Nanobody mutations against a DUF192 domain-containing protein

The site on this DUF192 domain-containing protein posed a mixed chemical problem. Its loops presented aromatic rings and backbone groups, with acidic and basic side chains close by, so a nanobody had to cover nonpolar surface while accommodating charges and hydrogen bonds. All structures and binding outcomes here were computed, and none was checked by experiment.

Target sequence: MAAGGEIPLPTEDLTIATEKGPQQFTVEVAATDEQKAKGLMFRERMALNQGMLFLFQAAGERYFWMKNTPLSLDIIFIDDRGSIISIAEGTTPYSETVIPSQGAAKYVLELLAGTSRRLGIKPGDQVQSSSIK

Starting nanobody: QVQLVESGGGLVQPGGSLRLSCAASRSIFRFIAMGWYRQAPGKERESVASHFVDGLTKYADSVKGRFTISRDNAKNTVYLQMNSLKPEDTAVYYCTTLEPHTGRRSWGQGTQVTVSS

Here is the predicted structure of the unmutated complex.
């Protein structure tokens, strides 16, 4: 009998330094092309303090979409120094509209929609985790 | 896997026009963008134009106003209309795809464009 489960993504703690103080999350880490391509597709639940961090080998323009993605998300683009470049707030579930990074991003962070506004997360804020170096 | 076949290259005088075509072997709806890169002798491959699935287009500064990218989804084909060609546009032009999230690309074999008087 074949094992039916997928291997869980690794997780790590992540902190965003905001005007309201440090904001902490536990994020799944998508590092391989397969993991990044799937992202949060088909995911129907996520806790307010959870998210997904996408890792790239080098900074570059990134293009995301919400295809097959039931959760509305804030998509946060982060440069190679860990600074937030731009935020696509309140993305539309299932949409194939193109969401560009608007700059060279080495990391992308997906949080539940509304999190950025609620916690005061803005472009220029510093993101820290073990994967962001 | 997708196969990309470019056509329409050739020799043209400065100020002339060419239209490049790129036919894809599979539906292009799976890609977030299709586009053109070029590589001149001794130089690195550089982006020329991109056409995104939602209609957004982007151009290199050196070709803005002279080149127009378009796509025909029913034919799985992307086009590059090149007007007011200059000798510095001489290069092999490559059709490419862009996958969302990962940023991976597939490439065609290239078509030579030569602009010389």
């Amino acid at each position: 009998m074949a094992a039916g489960g997928e291997i869980p993504l690794p997780t790590e703690d992540l902190t965003i330094a905001t005007e309201k103080g440090p904001q902490q999350f536990t994020v799944e880490v998508a590092a391989t092309d397969e993991q990044k391509a799937k992202g949060l597709m088909f995911r129907e639940r996520m806790a307010l303090n959870q998210g997904m961090l996408f890792l790239f080998q080098a900074a570059g323009e990134r293009y995301f979409w919400m295809k097959n993605t039931p959760l509305s998300l804030d998509i946060i683009f982060i440069d190679d120094r860990g600074s937030i470049i731009s935020i696509a707030e309140g993305t539309t579930p299932y949409s194939e509209t193109v969401i560009p990074s608007q700059g060279a991003a080495k990391y992308v962070l997906e949080l539940l929609a509304g999190t950025s506004r609620r916690l005061g997360i803005k472009p220029g804020d510093q993101v820290q985790s073990s994967s962001i170096k | 896997q997708v196969q990309l076949v470019e056509s329409g290259g050739g020799l043209v005088q400065p100020g002339g026009s060419l239209r490049l075509s790129c036919a894809a072997s599979r539906s292009i709806f799976r890609f977030i963008a299709m586009g053109w890169y070029r590589q001149a002798p001794g130089k690195e491959r550089e982006s020329v134009a991109s056409h995104f699935v939602d209609g957004l287009t982007k151009y290199a500064d050196s070709v803005k106003g002279r080149f127009t990218i378009s796509r025909d989804n029913a034919k799985n084909t992307v086009y590059l209309q090149m007007n007011s060609l200059k000798p510095e546009d001489t290069a092999v032009y490559y059709c490419t795809t862009l996958e969302p999230h990962t940023g991976r690309r597939s490439w065609g074999q290239g078509t030579q464009v030569t602009v010389s008087s």

Numbering ran sequentially along each chain, without an antibody scheme. At the start, binder Ile32, Phe52, Leu98 and Pro100 covered a patch formed by target Tyr63, Trp65 and Val98. Binder Asp54 and His101 hydrogen-bonded to the target backbone, while Thr102 and Arg104 met a target helix.

Design 1, p.Phe52Arg + p.Asp54Gly + p.Pro100Tyr, was predicted to diminish binding greatly relative to the start. Binder Phe52 had rested against target Tyr63 and Val98, Asp54 had bonded to the Val98 backbone, and Pro100 had lain against target Trp65. The variant could not be placed reliably, leaving its contacts unknown.

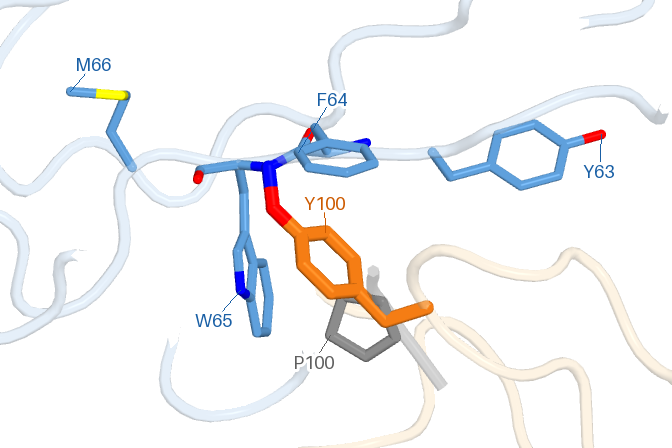
The p.Pro100Tyr mutation, with the old side chain gray, the new one orange, and target Tyr63, Phe64, Trp65 and Met66 blue. Each close-up shows one of several predicted models, with close polar atoms joined by dashes; the text follows the consensus of the predictions, so the two can differ.

In design 2, p.Phe29Trp + p.His101Ile + p.Thr102Gln was predicted to diminish binding. Binder Ile101 reached target Phe54 and Phe56 but lacked histidine's hydrogen bonds to the backbone of target Lys36 and Trp65. Binder Gln102 kept only target Asp33 among its helix contacts, Trp29 stayed peripheral, and Lys58 lost its salt bridge to target Glu61. The extra nonpolar contact may not have repaid these losses.

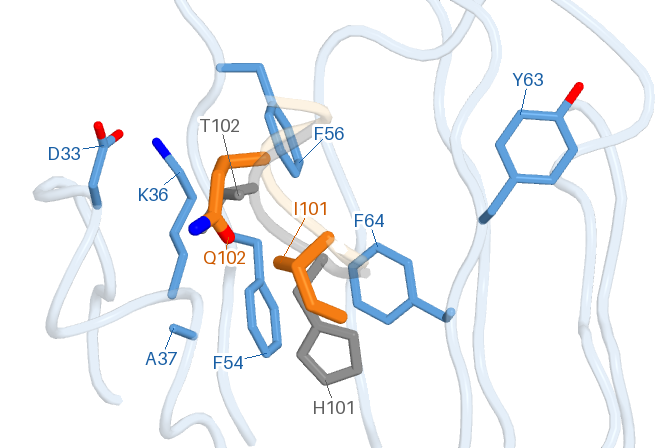
Mutations p.His101Ile + p.Thr102Gln with target Asp33, Lys36, Phe54, Phe56 and Phe64.

Design 3, p.Arg30Pro + p.Leu56Thr + p.Glu99Arg, was predicted to boost binding and replaced the start as the running best. Binder Pro30 settled against target Trp65, which arginine had only grazed. Binder positions 56 and 99 had no lasting contact before or after, and Lys58 lost its bridge to target Glu61. Proline suits aromatic faces and stiffens loops, either of which might have helped.

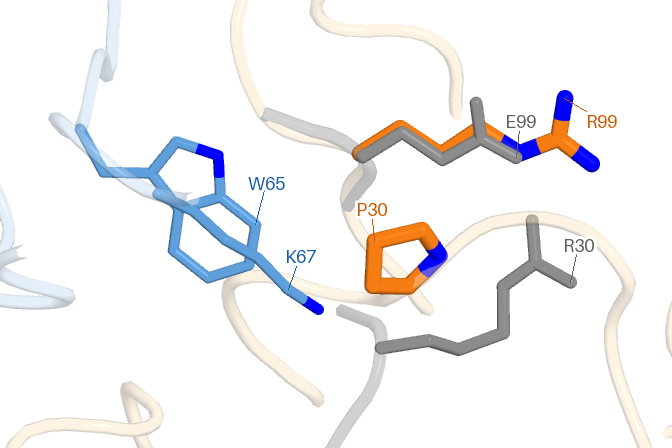
Mutations p.Arg30Pro + p.Glu99Arg with target Trp65 and Lys67.

Built on design 3, p.Val53Lys + p.Pro100Ala + p.Arg104Ile was predicted to boost binding, making design 4 the running best. Binder position 53 exchanged contact with target Trp65 for a salt bridge to Glu96, although it now lay near the like charge of target Lys67. Binder Ala100 still met Trp65, and Ile104 still lay against target Asp33, without arginine's salt bridge. Elsewhere, binder Asp54 gained contact with target Thr97 and Pro30 eased away from Trp65. The new ion pair was a plausible contributor, but was never tested alone.

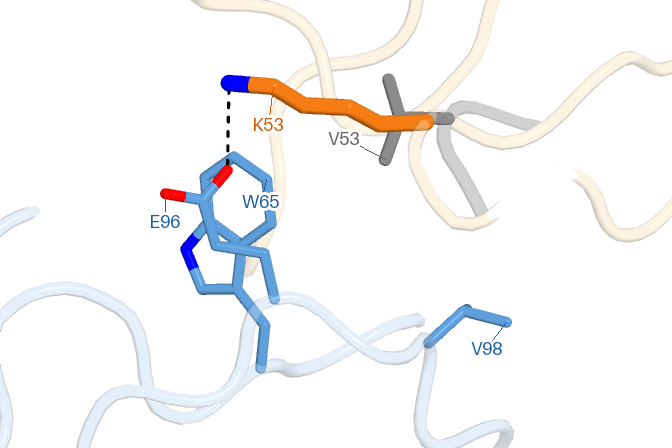
The p.Val53Lys mutation with target Trp65, Glu96 and Val98.

For design 5, p.Lys58Val + p.His101Ile, the prediction was sharply diminished binding. Binder Val58 lost lysine's hydrogen bond to target Tyr63. Binder Ile101 kept the main-chain bond to Tyr63 but again lacked the bonds to target Lys36 and Trp65, and binder Thr102 slipped off Lys36. Removing polar partners at both positions probably cost more than isoleucine's packing returned.

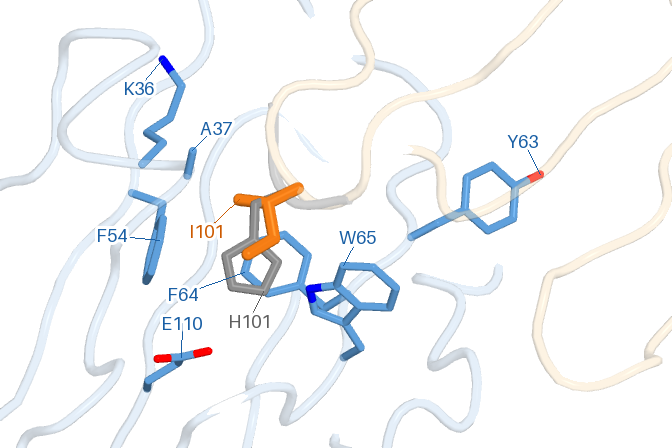
The p.His101Ile mutation with target Lys36, Phe54, Tyr63, Phe64 and Trp65.

Design 6 introduced p.Lys53Tyr + p.Thr56Asn and was predicted to diminish binding. Binder Tyr53 lay against target Trp65 and Glu96, replacing the salt bridge to Glu96 with a hydrogen bond. Binder Asn56 lost threonine's faint touch on target Val98. This suggested that charge served position 53 better than added surface, though the second mutation could have contributed.

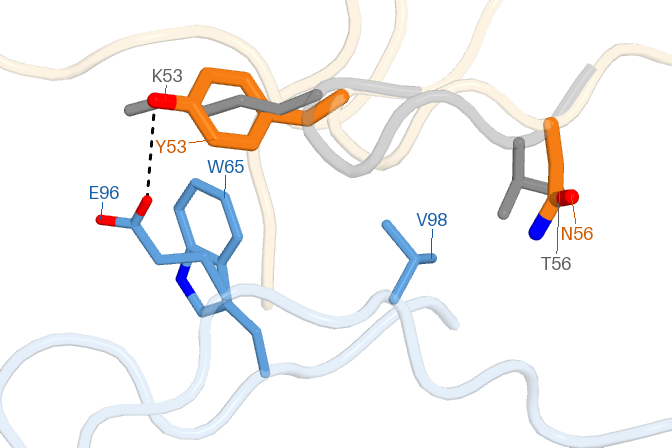
Mutations p.Lys53Tyr + p.Thr56Asn with target Trp65, Glu96 and Val98.

With p.Ile32Lys + p.Asp54Asn + p.His101Phe, design 7 was predicted to diminish binding greatly. No dependable complex emerged. Binder Ile32 had sat among target Tyr63, Trp65 and Val98, probably a poor setting for a charge. Both other mutations altered residues that had bonded to the target backbone, and phenylalanine lacks histidine's polar ring atoms.

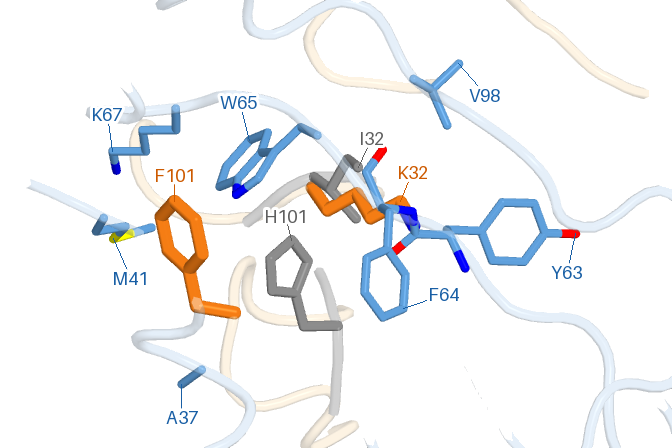
Mutations p.His101Phe + p.Ile32Lys, laid onto the earlier design's pose, with target Tyr63, Phe64, Trp65 and Val98.

The pair p.Asp54Ser + p.Ile104Val in design 8 was predicted to diminish binding severely. Binder Ser54 only brushed target Val98, without aspartate's backbone bond or its contact with Thr97. Binder Val104 scarcely reached target Asp33, and Lys58 lost its bond to target Tyr63. Both new side chains appeared too short for their old partners.

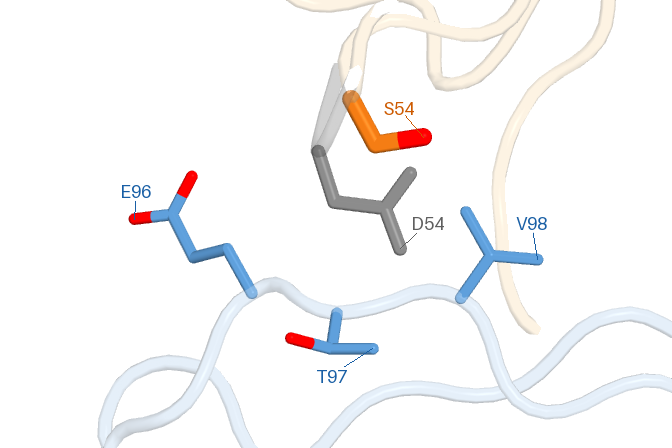
The p.Asp54Ser mutation with target Glu96, Thr97 and Val98.

Design 9 combined p.Ile32Val + p.Ala100Pro + p.His101Gly and was predicted to diminish binding greatly. Its placement was too uncertain to read contacts. Proline had already been accommodated at binder position 100, so suspicion fell more on trimming Ile32 and on removing the His101 ring, which had lain against target Phe64.

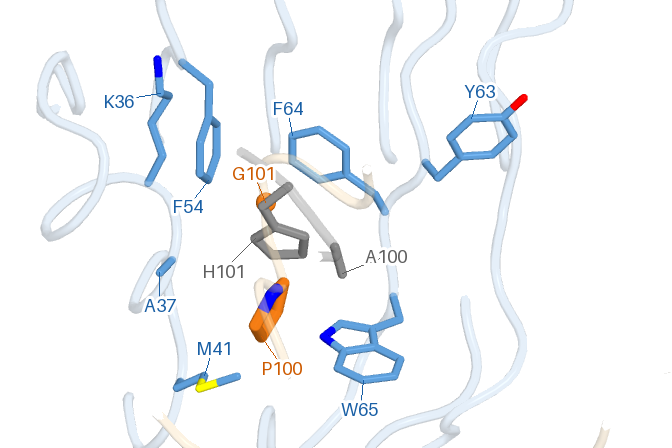
Mutations p.His101Gly + p.Ala100Pro with target Lys36, Tyr63, Phe64 and Trp65.

In design 10, p.Phe52Tyr + p.Asp54Glu + p.Ile104Val sharply diminished predicted binding. Binder Tyr52 preserved the contacts with target Tyr63 and Val98, but Glu54 lost the Val98 backbone bond. As in design 8, binder Val104 hardly met target Asp33 and Lys58 released Tyr63. Because glutamate kept the charge, aspartate's length and geometry seemed to matter.

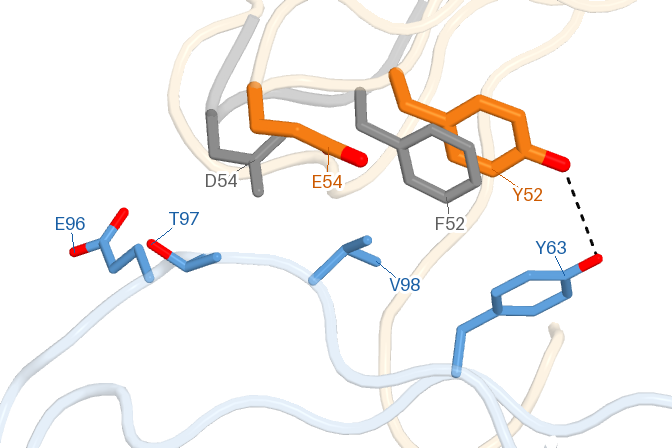
Mutations p.Asp54Glu + p.Phe52Tyr with target Tyr63, Glu96, Thr97 and Val98.

Design 11, p.Pro30Lys + p.Phe52Tyr + p.Ile104Pro, was predicted to diminish binding by a wide margin. No reliable arrangement was available to explain it. Binder Pro30 had skimmed target Trp65 and Lys67, where a lysine might be repelled, and proline at 104 might have distorted the loop beside target Asp33.

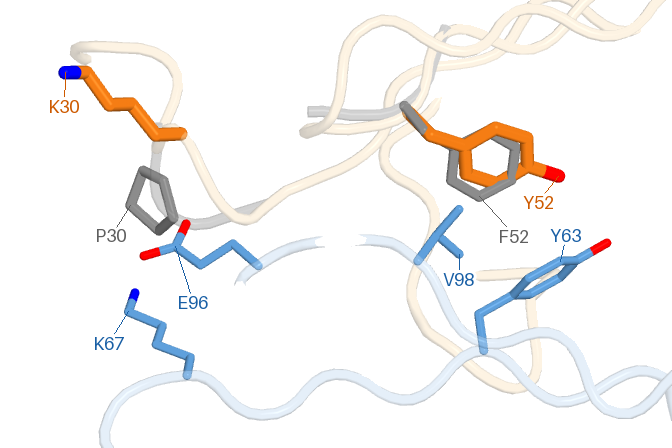
Mutations p.Phe52Tyr + p.Pro30Lys, laid onto the earlier design's pose, with target Tyr63, Lys67, Glu96 and Val98.

The mutations p.Ala100Leu + p.Thr102Ile of design 12 were predicted to diminish binding greatly. Binder Ala100 had fitted against target Trp65, and Thr102 against target Asp33, Lys36 and Ala37. Larger side chains on both sides of binder His101 may have crowded the loop, but the modelled complex was too uncertain to show this.

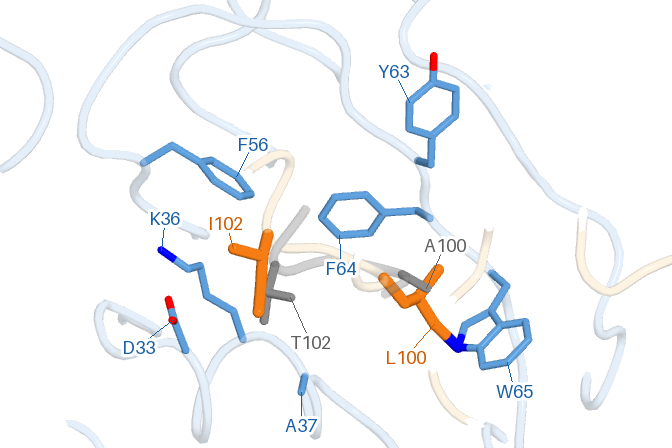
Mutations p.Thr102Ile + p.Ala100Leu with target Asp33, Lys36, Ala37 and Trp65.

For design 13, p.Pro30Asn + p.Asp54Ser, binding was predicted to diminish steeply. Binder Asn30 gained a hydrogen bond to target Lys67, but Ser54 held no stable contact and Phe52 came away from target Val98. Serine had now lost the backbone bond alongside two different mutations, strengthening the case for Asp54.

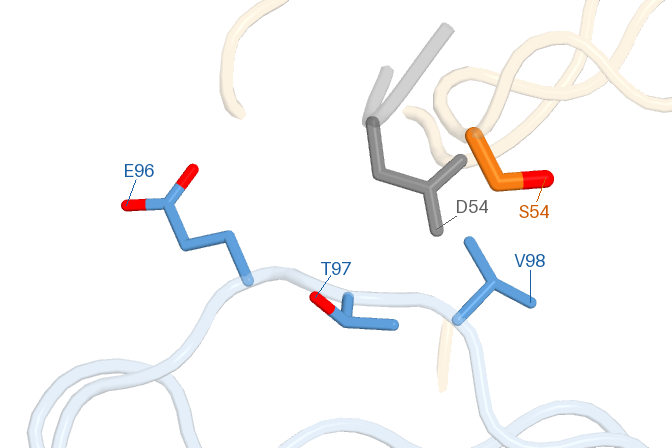
The p.Asp54Ser mutation in design 13, with target Glu96, Thr97 and Val98.

Design 14 added p.Phe29Ser + p.Thr57Ile to design 4, was predicted to boost binding, and became the running best. Neither binder position held a persistent contact with the target before or after, so the contacts did not explain the gain.

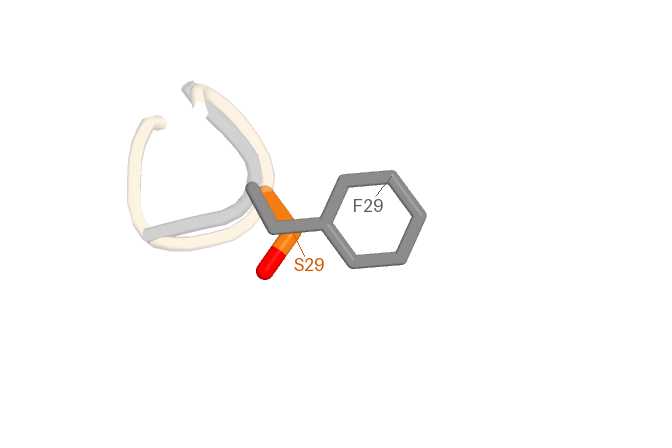
The p.Phe29Ser mutation, with no target residue near enough to be drawn.

Made from design 14, p.Phe52Leu + p.Asp54Leu + p.Ile104Asp in design 15 was predicted to diminish binding greatly. The variant found no trustworthy position on the target. The binder had given up an aromatic ring beside target Tyr63 and a polar partner for the Val98 backbone, and its new Asp104 may have repelled target Asp33.

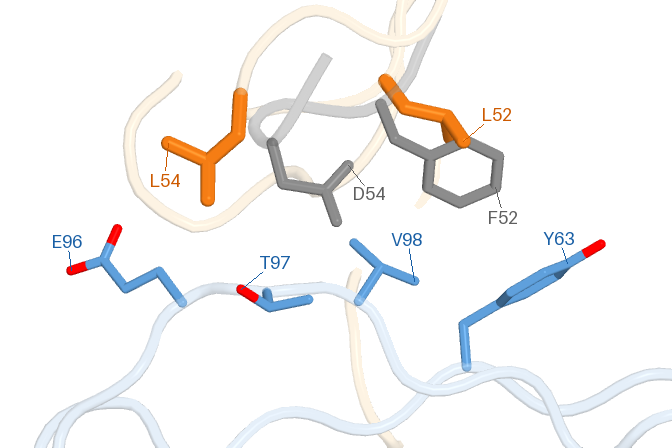
Mutations p.Asp54Leu + p.Phe52Leu with target Tyr63, Glu96, Thr97 and Val98.

Design 16, p.Phe31Trp + p.Ile32Tyr + p.Ala100Val, was predicted to diminish binding severely. Binder Tyr32 lost isoleucine's hold on target Tyr63, Trp65 and Val98, and Asp54 parted from target Thr97. Binder Val100 added contact with target Phe64, while position 31 merely shifted its light touch from Trp65 to target Lys67. A poor fit of the ring at position 32 seemed the likeliest cause.

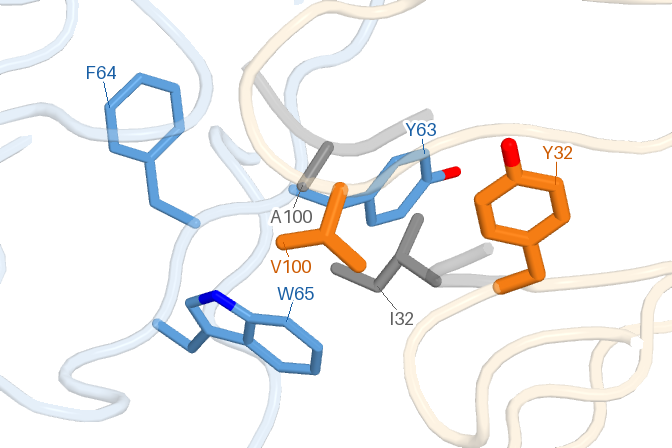
Mutations p.Ile32Tyr + p.Ala100Val, with the old binder laid onto the new pose, beside target Tyr63, Phe64 and Trp65.

Design 14 was the overall best and was predicted to bind far better than the start. It carried p.Phe29Ser + p.Arg30Pro + p.Val53Lys + p.Leu56Thr + p.Thr57Ile + p.Glu99Arg + p.Pro100Ala + p.Arg104Ile, and its interface was modelled with confidence.

Final nanobody: QVQLVESGGGLVQPGGSLRLSCAASRSISPFIAMGWYRQAPGKERESVASHFKDGTIKYADSVKGRFTISRDNAKNTVYLQMNSLKPEDTAVYYCTTLRAHTGIRSWGQGTQVTVSS

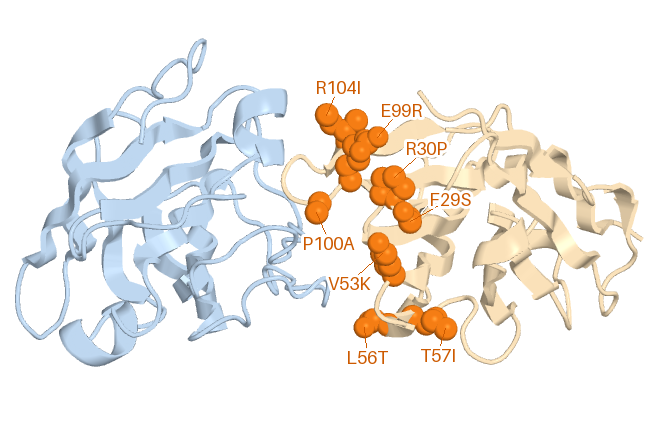
The whole final complex, with the target pale blue, the binder pale orange and side chains that differ from the start as orange spheres.

The predictions favored a nonpolar core of binder Ile32, Phe52, Leu98 and a small residue at 100, covering target Tyr63, Trp65 and Val98. Around it they favored precisely placed polar groups: binder Asp54 at the Val98 backbone, His101 at the backbone of target Lys36, Tyr63 and Trp65, and Lys53 opposite target Glu96. Against the target helix, binder Thr102 and Ile104 were the preferred combination.

The predictions disfavored every design that replaced binder Ile32, Phe52, Asp54 or His101, even with a similar residue. They also argued against larger side chains at 100 and 102, valine at 58, and valine, proline or aspartate at 104. Because mutations always came in groups, these preferences remained inferences. Overall, the predictions favored keeping the core and its backbone hydrogen bonds intact while varying the residues around them.